A lysine on a helix of chicken TBC1 domain family member 23 (TBC1D23) sits at the centre of this site, held between aspartates and aromatic rings of an antibody Fv.

Target sequence: QLPADLRAKVWKIALNVVGKGDSLASWDGCLDLPEQSIIHKDCQELIDRLSVPEDEKSVLLLDIESVITFYCKSRNVKYSSCLGWIHLLRPLVHLRLPRSDLYNCFYAIMNKYIPRDCFLKGRPFHLFRLLLQYHEPELCSFLDTKKMTPDSYALNWLGSLFSYYCSTEVTQAIWDGYLQQA

Starting binder: VH: EVQLVQSGAEVKKPGESLKISCKGSGYSFTSYWIGWVRQMPGKGLEWMGIIYPGDDDTRYSPSFQGQVTISADKSITTAYLQWSSLKASDTAMYYCARLDYGYYGWFDPWGQGTLVTVSS VL: DIVMTQTPLSSPVTLGQPASISCRSSQSLVHSSGNTYLSWLQQRPGQPPRLLIYKISNRFSGVPDRFSGSGAGTDFTLKISRVEAEDVGVYYCMQATYYPYTFGGGTKVEIK

Modelled complex:
């Protein structure tokens, strides 16, 4: 388990974003997407669950909302609550990263680890079940006995890089090992 | 020595597709932004866009958004500039350049240039 | 977009004499970090651009000390203290403080 201060540095190196700089500098600063109220609501819910001083919450809310907004604008993607992005951001927010690092890490995770069609039906979840059966046959068998389809248990895992079902501490421990994989 | 080596000159007709390359060597390819710059015959320099090969984050000048595609293949340390349908107005010299010092800074080094000629 | 205006457009110079090239930006180029990402490029005839000066006044490695940069805010100057035959070419200022990055229109230095 990595100490919290070291974790931020290690994750930036593992995500290969140390050299990226303040890539948000190209953003006009406008929070004006048609779905902006949904983004704001989801970010507020994340912030409300954090144990941080009230005066820090407003700055952090702006940072998180800015990250999601700029990502949507730069990737031409419409935000939806079911994409699980809040769960991806939660472990990063706990690192207390500057906004530019938060964005760069989020972008890198989305590009490297999150399938582009994660919310699409079918094929990614069938491949996930096959890999699960190969590596964790007892878990796969247990899920089958509970009548859980790959799309019922894998969607939230794949879309959130395993964050959805785990506490922040557990997720960070998983990411400590997983992000360092070549 | 840090180097950017570009693909050779191209002669094309309007409507054809084209992909030109910029191979980086002597540095960590995935740790620096790579930009593309156009120089029309007898004219100055115009920034087209940049890519961060570490995560494929790609940004375009507003003037070039939708006109070209910038991409990279980190397994062969190569960045690309691509047109789906060339126009005669695309006749120009095209340079790649590495953005030193993060997202902002200065360009060094520059590639030798790729001359693209589009004529019917 | 930040407009970079260079003067003069052409600078014919006698060998051994100084040359001075001005660059003006439409707004301040000081980044919130305190840095100003204003650079000067040289493009010799038939060659790609090369970096001469970065962050207003820092000479890039291998650039002769007859090249110097100065300025602040919106006004910047490149000086060549003694023009040599190899200095013939077009000089560009370029800003990378703000998106999108922009170049000056260029100044041609030539020997008269």

All structures and binding outcomes here are computed predictions, and none has been measured. Binder residues are marked heavy or light and numbered sequentially along each chain, not by an antibody scheme; the others belong to the target. The lysine is Lys20. Each variant is made from the baseline, the best design so far.

## Heavy 56 and light 32

Are heavy Asp56→Glu and light Ser32→Arg worth making? Not for binding; no change is expected. Either acid at heavy 56, in CDR-H2, only grazes Tyr107 and Asn111, while light 32, in CDR-L1, finds no lasting partner. Heavy Tyr52 gains hydrogen bonds to the target backbone, but CDR-H1 loses its bonds to Asn16.

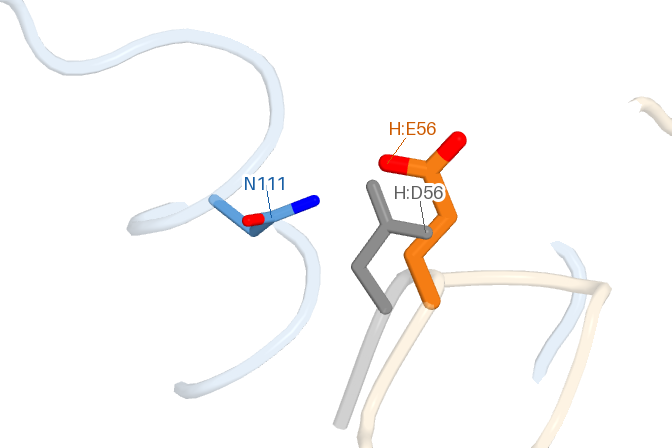
Heavy Asp56→Glu near Asn111, with the old side chain gray, the new one orange and the target blue. Dashes in these pictures mark polar contacts in a single prediction; the description keeps to bonds found in a majority of the models.

## Heavy 55

Would heavy Asp55→Gln make the Fv bind any differently? Yes, far more weakly, by prediction. This CDR-H2 aspartate forms a salt bridge with Lys20 and rests against Tyr107 and Ala108. Glutamine is longer and neutral, so losing the charge pair is a plausible cause, though the variant cannot be placed reliably on the target.

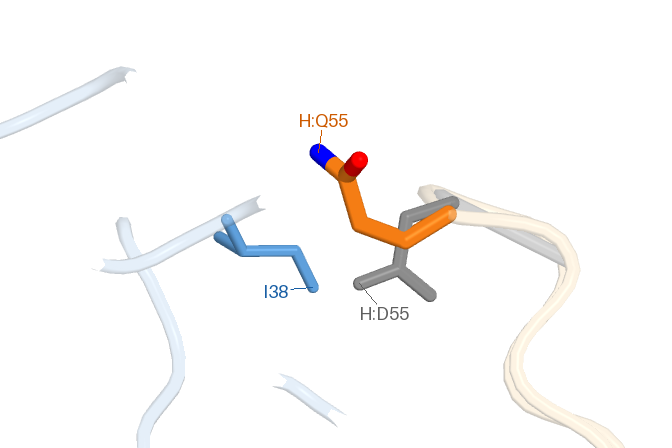
Heavy Asp55→Gln with target Ile38, the old binder overlaid on the new pose.

## Heavy 30 and light 99

Do heavy Thr30→Asp and light Tyr99→Phe damage the interface? No, predicted binding improves, and this becomes the baseline. Heavy Asp30, in CDR-H1, keeps threonine's hydrogen bonds to Asn16. In CDR-L3, light 99 goes from leaning on Ser26 to making a backbone hydrogen bond with it. Either mutation could be responsible.

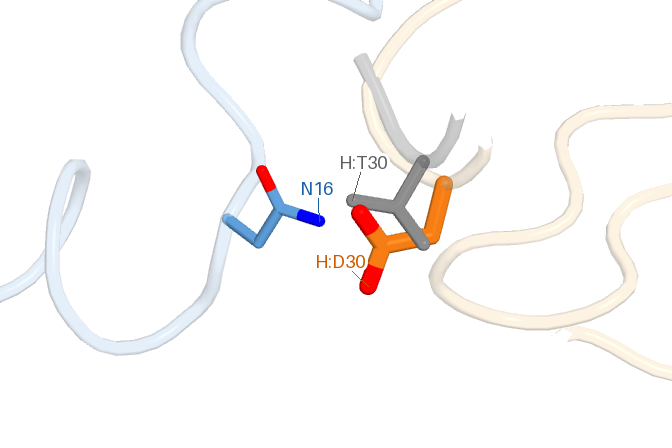
Heavy Thr30→Asp beside target Asn16.

## Heavy 50

Is the heavy Ile50→Met variant predicted to bind more strongly? No, it appears comparable. Neither hydrophobic side chain holds the target from this CDR-H2 position. In CDR-H3, heavy Tyr101 gains contacts while heavy Tyr103 loses some.

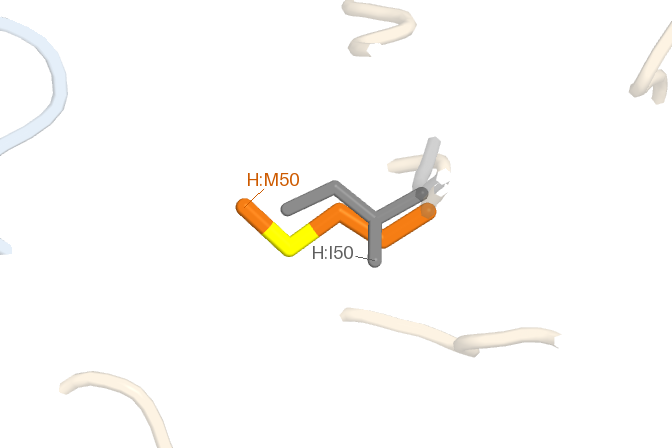
Heavy Ile50→Met, with no target residue near enough to draw.

## Heavy 54

Is heavy Gly54→Asp worth making? Not on its own; binding is expected to stay about level. This CDR-H2 glycine only brushes Asn16, whereas aspartate settles against it and forms a salt bridge with Lys112. Heavy Asp30 loses its backbone hydrogen bond to Asn16, which may offset the new pairing.

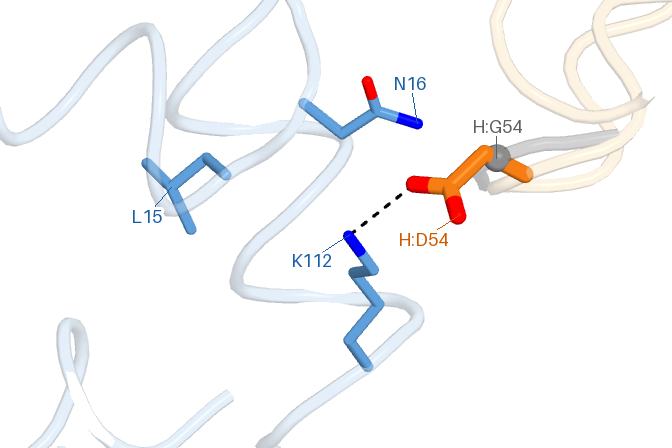
Heavy Gly54→Asp among target Leu15, Asn16 and Lys112.

## Heavy 54 and 103

Would heavy Gly54→Asp with heavy Tyr103→Glu change binding? Yes, it is predicted to strengthen, and both mutations enter the baseline. Heavy Asp54 again pairs with Lys112. In CDR-H3, the tyrosine lies along Gly21, Asp22 and Ser23, but glutamate makes no lasting contact. Since heavy Asp54 alone changes little, the gain seems to need the glutamate, by itself or in combination. The contacts do not explain why.

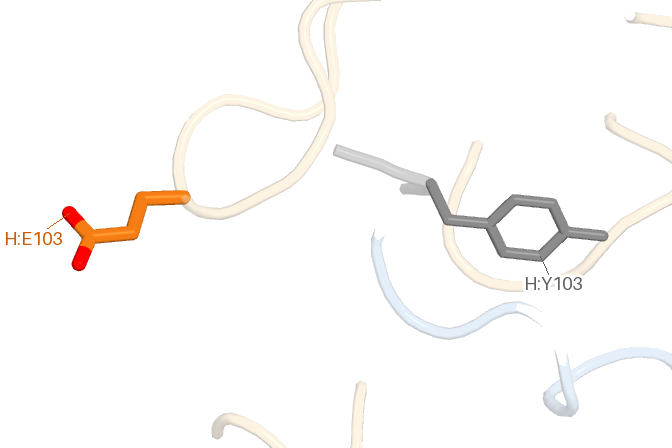
Heavy Tyr103→Glu, the old binder overlaid on the new pose, with no target residue in drawing range.

## Heavy 55 and 59, light 99

Do heavy Asp55→Ile, heavy Arg59→Thr and light Phe99→Tyr harm the interface? Yes, predicted binding suffers badly. Isoleucine fits against the helix from Tyr107 to Lys112 but cannot pair with Lys20. Threonine, also in CDR-H2, loses arginine's hydrogen bonds to Ser23 and its contact with Phe70. Light Tyr99 rests on Ser26. The blame cannot be divided, although both replacements of heavy Asp55 accompany large losses, suggesting that its charge matters.

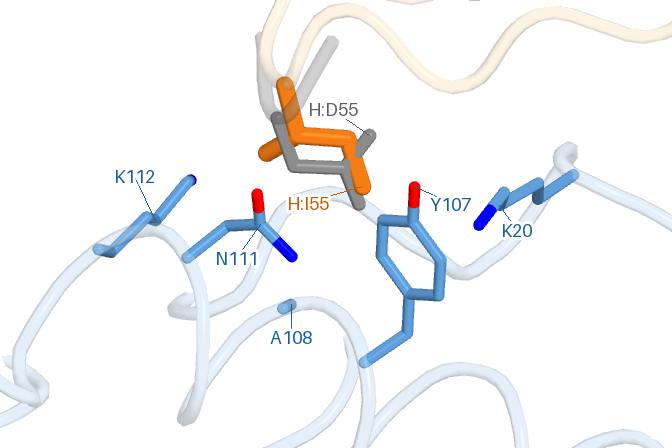
Heavy Asp55→Ile with target Lys20, Tyr107, Ala108, Asn111 and Lys112.

## Light 32, 33, 98 and 101

Is a variant with light Ser32→Arg, Ser33→Glu, Tyr98→His and Tyr101→Leu predicted to bind more strongly? No, it looks much like the baseline. Light Arg32 approaches the similarly charged Arg99, and light His98, in CDR-L3, gives up tyrosine's contact with Ala25. The other two positions stay unengaged. New hydrogen bonds from heavy Asp54 and heavy Arg59 may compensate.

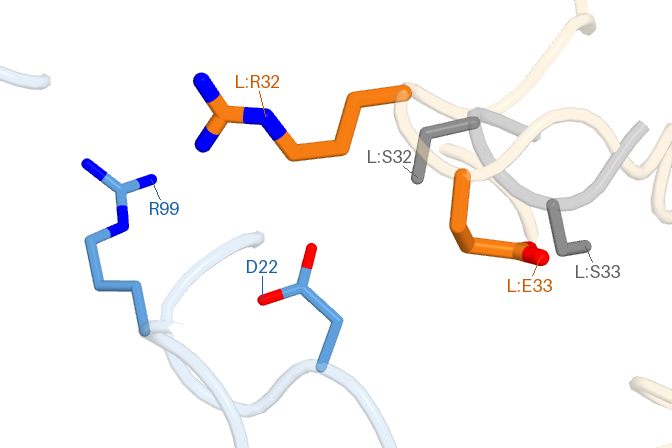
Light Ser32→Arg and Ser33→Glu near target Asp22 and Arg99.

## Heavy 30, light 32 and 33

Would heavy Asp30→Thr with light Ser32→Arg and Ser33→Glu be worthwhile? Not for binding, which is expected to stay about the same. Heavy 30 keeps its backbone hydrogen bond to Asn16. Where the serines have no partners, light Arg32 forms a salt bridge with Asp63 and light Glu33 a hydrogen bond with Ser100. Repulsion between light Arg32 and Arg99, plus lost packing around Lys112, may cancel the benefit.

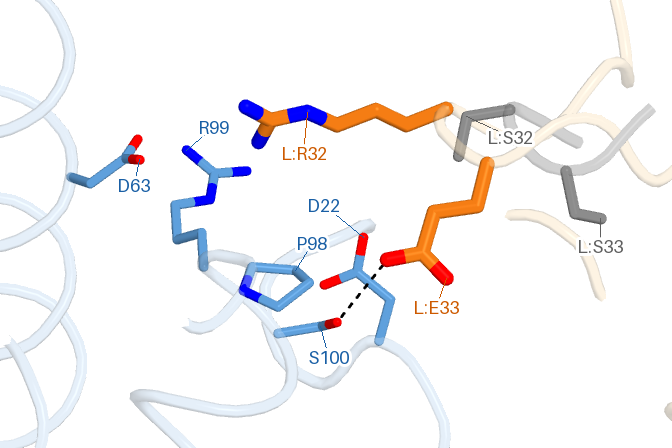
Light Ser32→Arg and Ser33→Glu with target Asp22, Asp63, Pro98, Arg99 and Ser100.

## Heavy 50 and 109

Would heavy Ile50→Met and Pro109→Tyr leave the Fv binding any differently? No, essentially no differently in the prediction. Neither heavy 50 nor heavy 109, in CDR-H3, engages the target before or after, which may explain the tolerance.

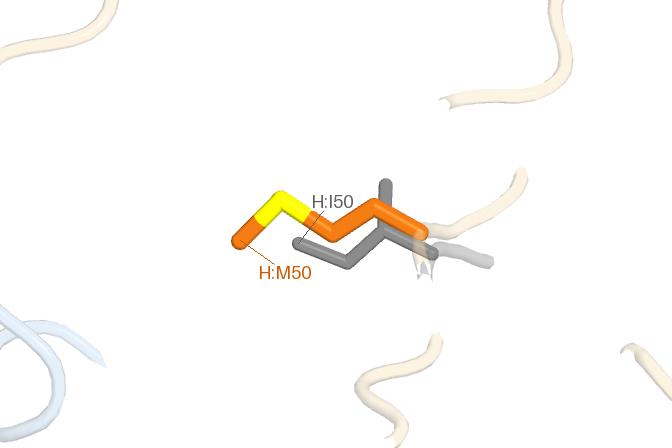
Heavy Ile50→Met, with no target residue close enough to show.

## Heavy 56, light 33 and 101

Does heavy Asp56→Glu with light Ser33→Glu and Tyr101→Leu damage the interface? No, predicted binding benefits slightly, and all three join the baseline. Where aspartate only grazes Tyr107, the longer glutamate reaches Arg116 for a salt bridge. The light mutations make no lasting contact. The bridge is a plausible cause but is not isolated, and the same heavy mutation forms no such pair in the first variant.

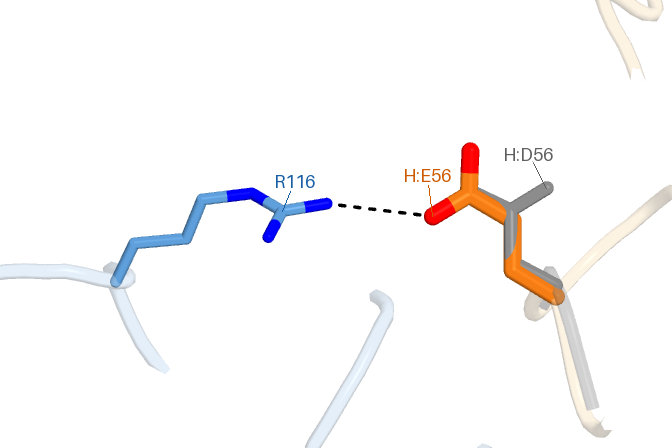
Heavy Asp56→Glu beside target Arg116.

## Heavy 50 revisited

Is heavy Ile50→Met predicted to strengthen binding on this baseline? No, it again appears comparable. The position still has no stable target contact. Elsewhere, heavy Arg59 gains a hydrogen bond to Ser26 while light His31 lets go of Asp22.

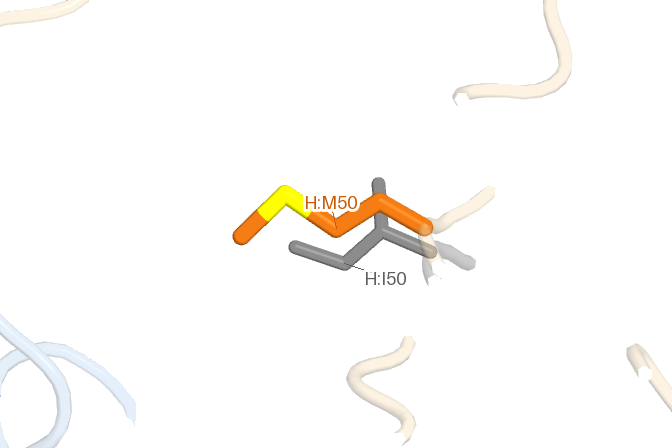
Heavy Ile50→Met, with the target too distant to draw.

## Heavy 54 and 58

Are heavy Asp54→Ser and Thr58→Ala worth making? Not for binding; little change is predicted. Serine gives up the salt bridge but hydrogen-bonds to both Asn16 and Lys112, suggesting that a small polar group can suffice. Heavy 58, also in CDR-H2, merely skims Tyr107 either way.

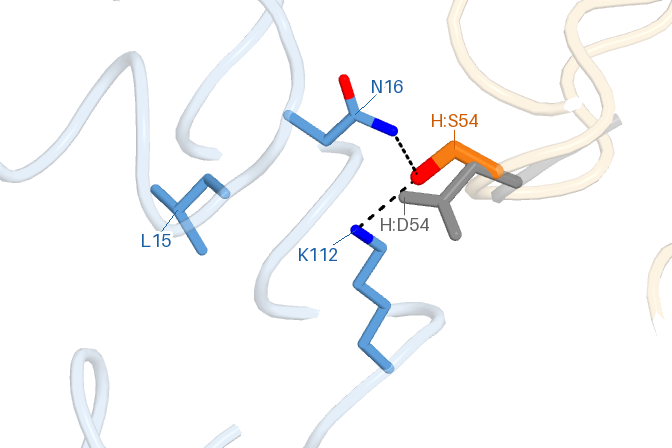
Heavy Asp54→Ser among target Leu15, Asn16 and Lys112.

## Heavy 50 and light 32

Would heavy Ile50→Met with light Ser32→Trp alter binding? Yes, it is predicted to weaken. Unlike serine, tryptophan hydrogen-bonds to Asp22, but heavy Asp54 loses its hydrogen bond to Asn16, and heavy Asp55 its packing against Ala108 and Lys112. The methionine remains unengaged and has little effect alone, so suspicion falls on the bulky tryptophan.

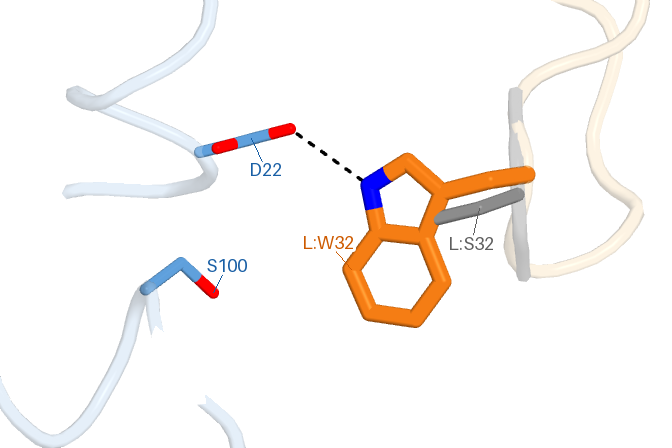
Light Ser32→Trp near target Asp22 and Ser100.

## Heavy 35 and light 32

Do heavy Gly35→Ala and light Ser32→Trp harm the interface? Yes, predicted binding suffers. Heavy 35, in CDR-H1, has no target partner in either form. Tryptophan bonds to and presses against Asp22, and heavy Asp54 again loses its hydrogen bond to Asn16. The large ring may shift the Fv at the expense of CDR-H2.

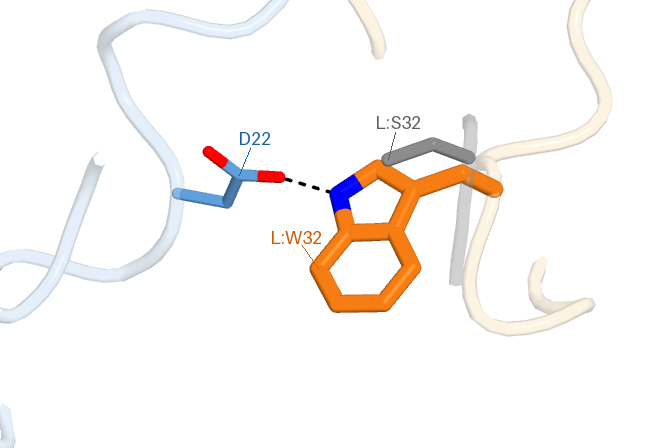
Light Ser32→Trp beside target Asp22.

## What the target wants

The best design overall carries heavy Thr30→Asp, Gly54→Asp, Asp56→Glu and Tyr103→Glu, with light Ser33→Glu, Tyr99→Phe and Tyr101→Leu. It is predicted to bind far better than the start, with moderate confidence in the modelled interface.

Final sequence: VH: EVQLVQSGAEVKKPGESLKISCKGSGYSFDSYWIGWVRQMPGKGLEWMGIIYPDDEDTRYSPSFQGQVTISADKSITTAYLQWSSLKASDTAMYYCARLDYGEYGWFDPWGQGTLVTVSS VL: DIVMTQTPLSSPVTLGQPASISCRSSQSLVHSEGNTYLSWLQQRPGQPPRLLIYKISNRFSGVPDRFSGSGAGTDFTLKISRVEAEDVGVYYCMQATYFPLTFGGGTKVEIK

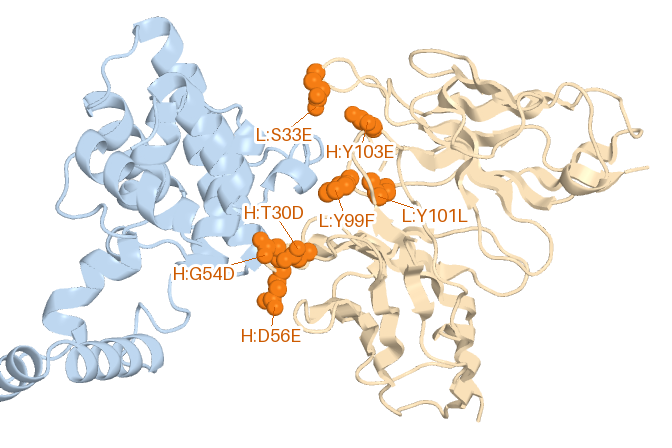
The final complex, with the target pale blue, the binder pale orange and the side chains that differ from the start as orange spheres.

The predictions favor an acidic CDR-H2 facing the target's basic residues. Heavy Asp55 and Asp57 pair with Lys20, while heavy Trp33 and Tyr52 lay aromatic rings against it. Heavy 54 suits aspartate or serine between Asn16 and Lys112, and glutamate at heavy 56 can reach Arg116. Around this core, CDR-H1 hydrogen-bonds to Asn16, the long heavy Arg59 spans Ser23 and Phe70, and light Tyr98 and Phe99 meet the target's Ala25 and Ser26. Glutamate at heavy 103 is favored alongside heavy Asp54, despite lacking a partner.

The predictions argue against removing the charge at heavy 55, against tryptophan at light 32 and, less certainly, against shortening heavy Arg59. Methionine at heavy 50 offers no predicted gain, and new CDR-L1 contacts bring none when CDR-H2 loses contacts in exchange.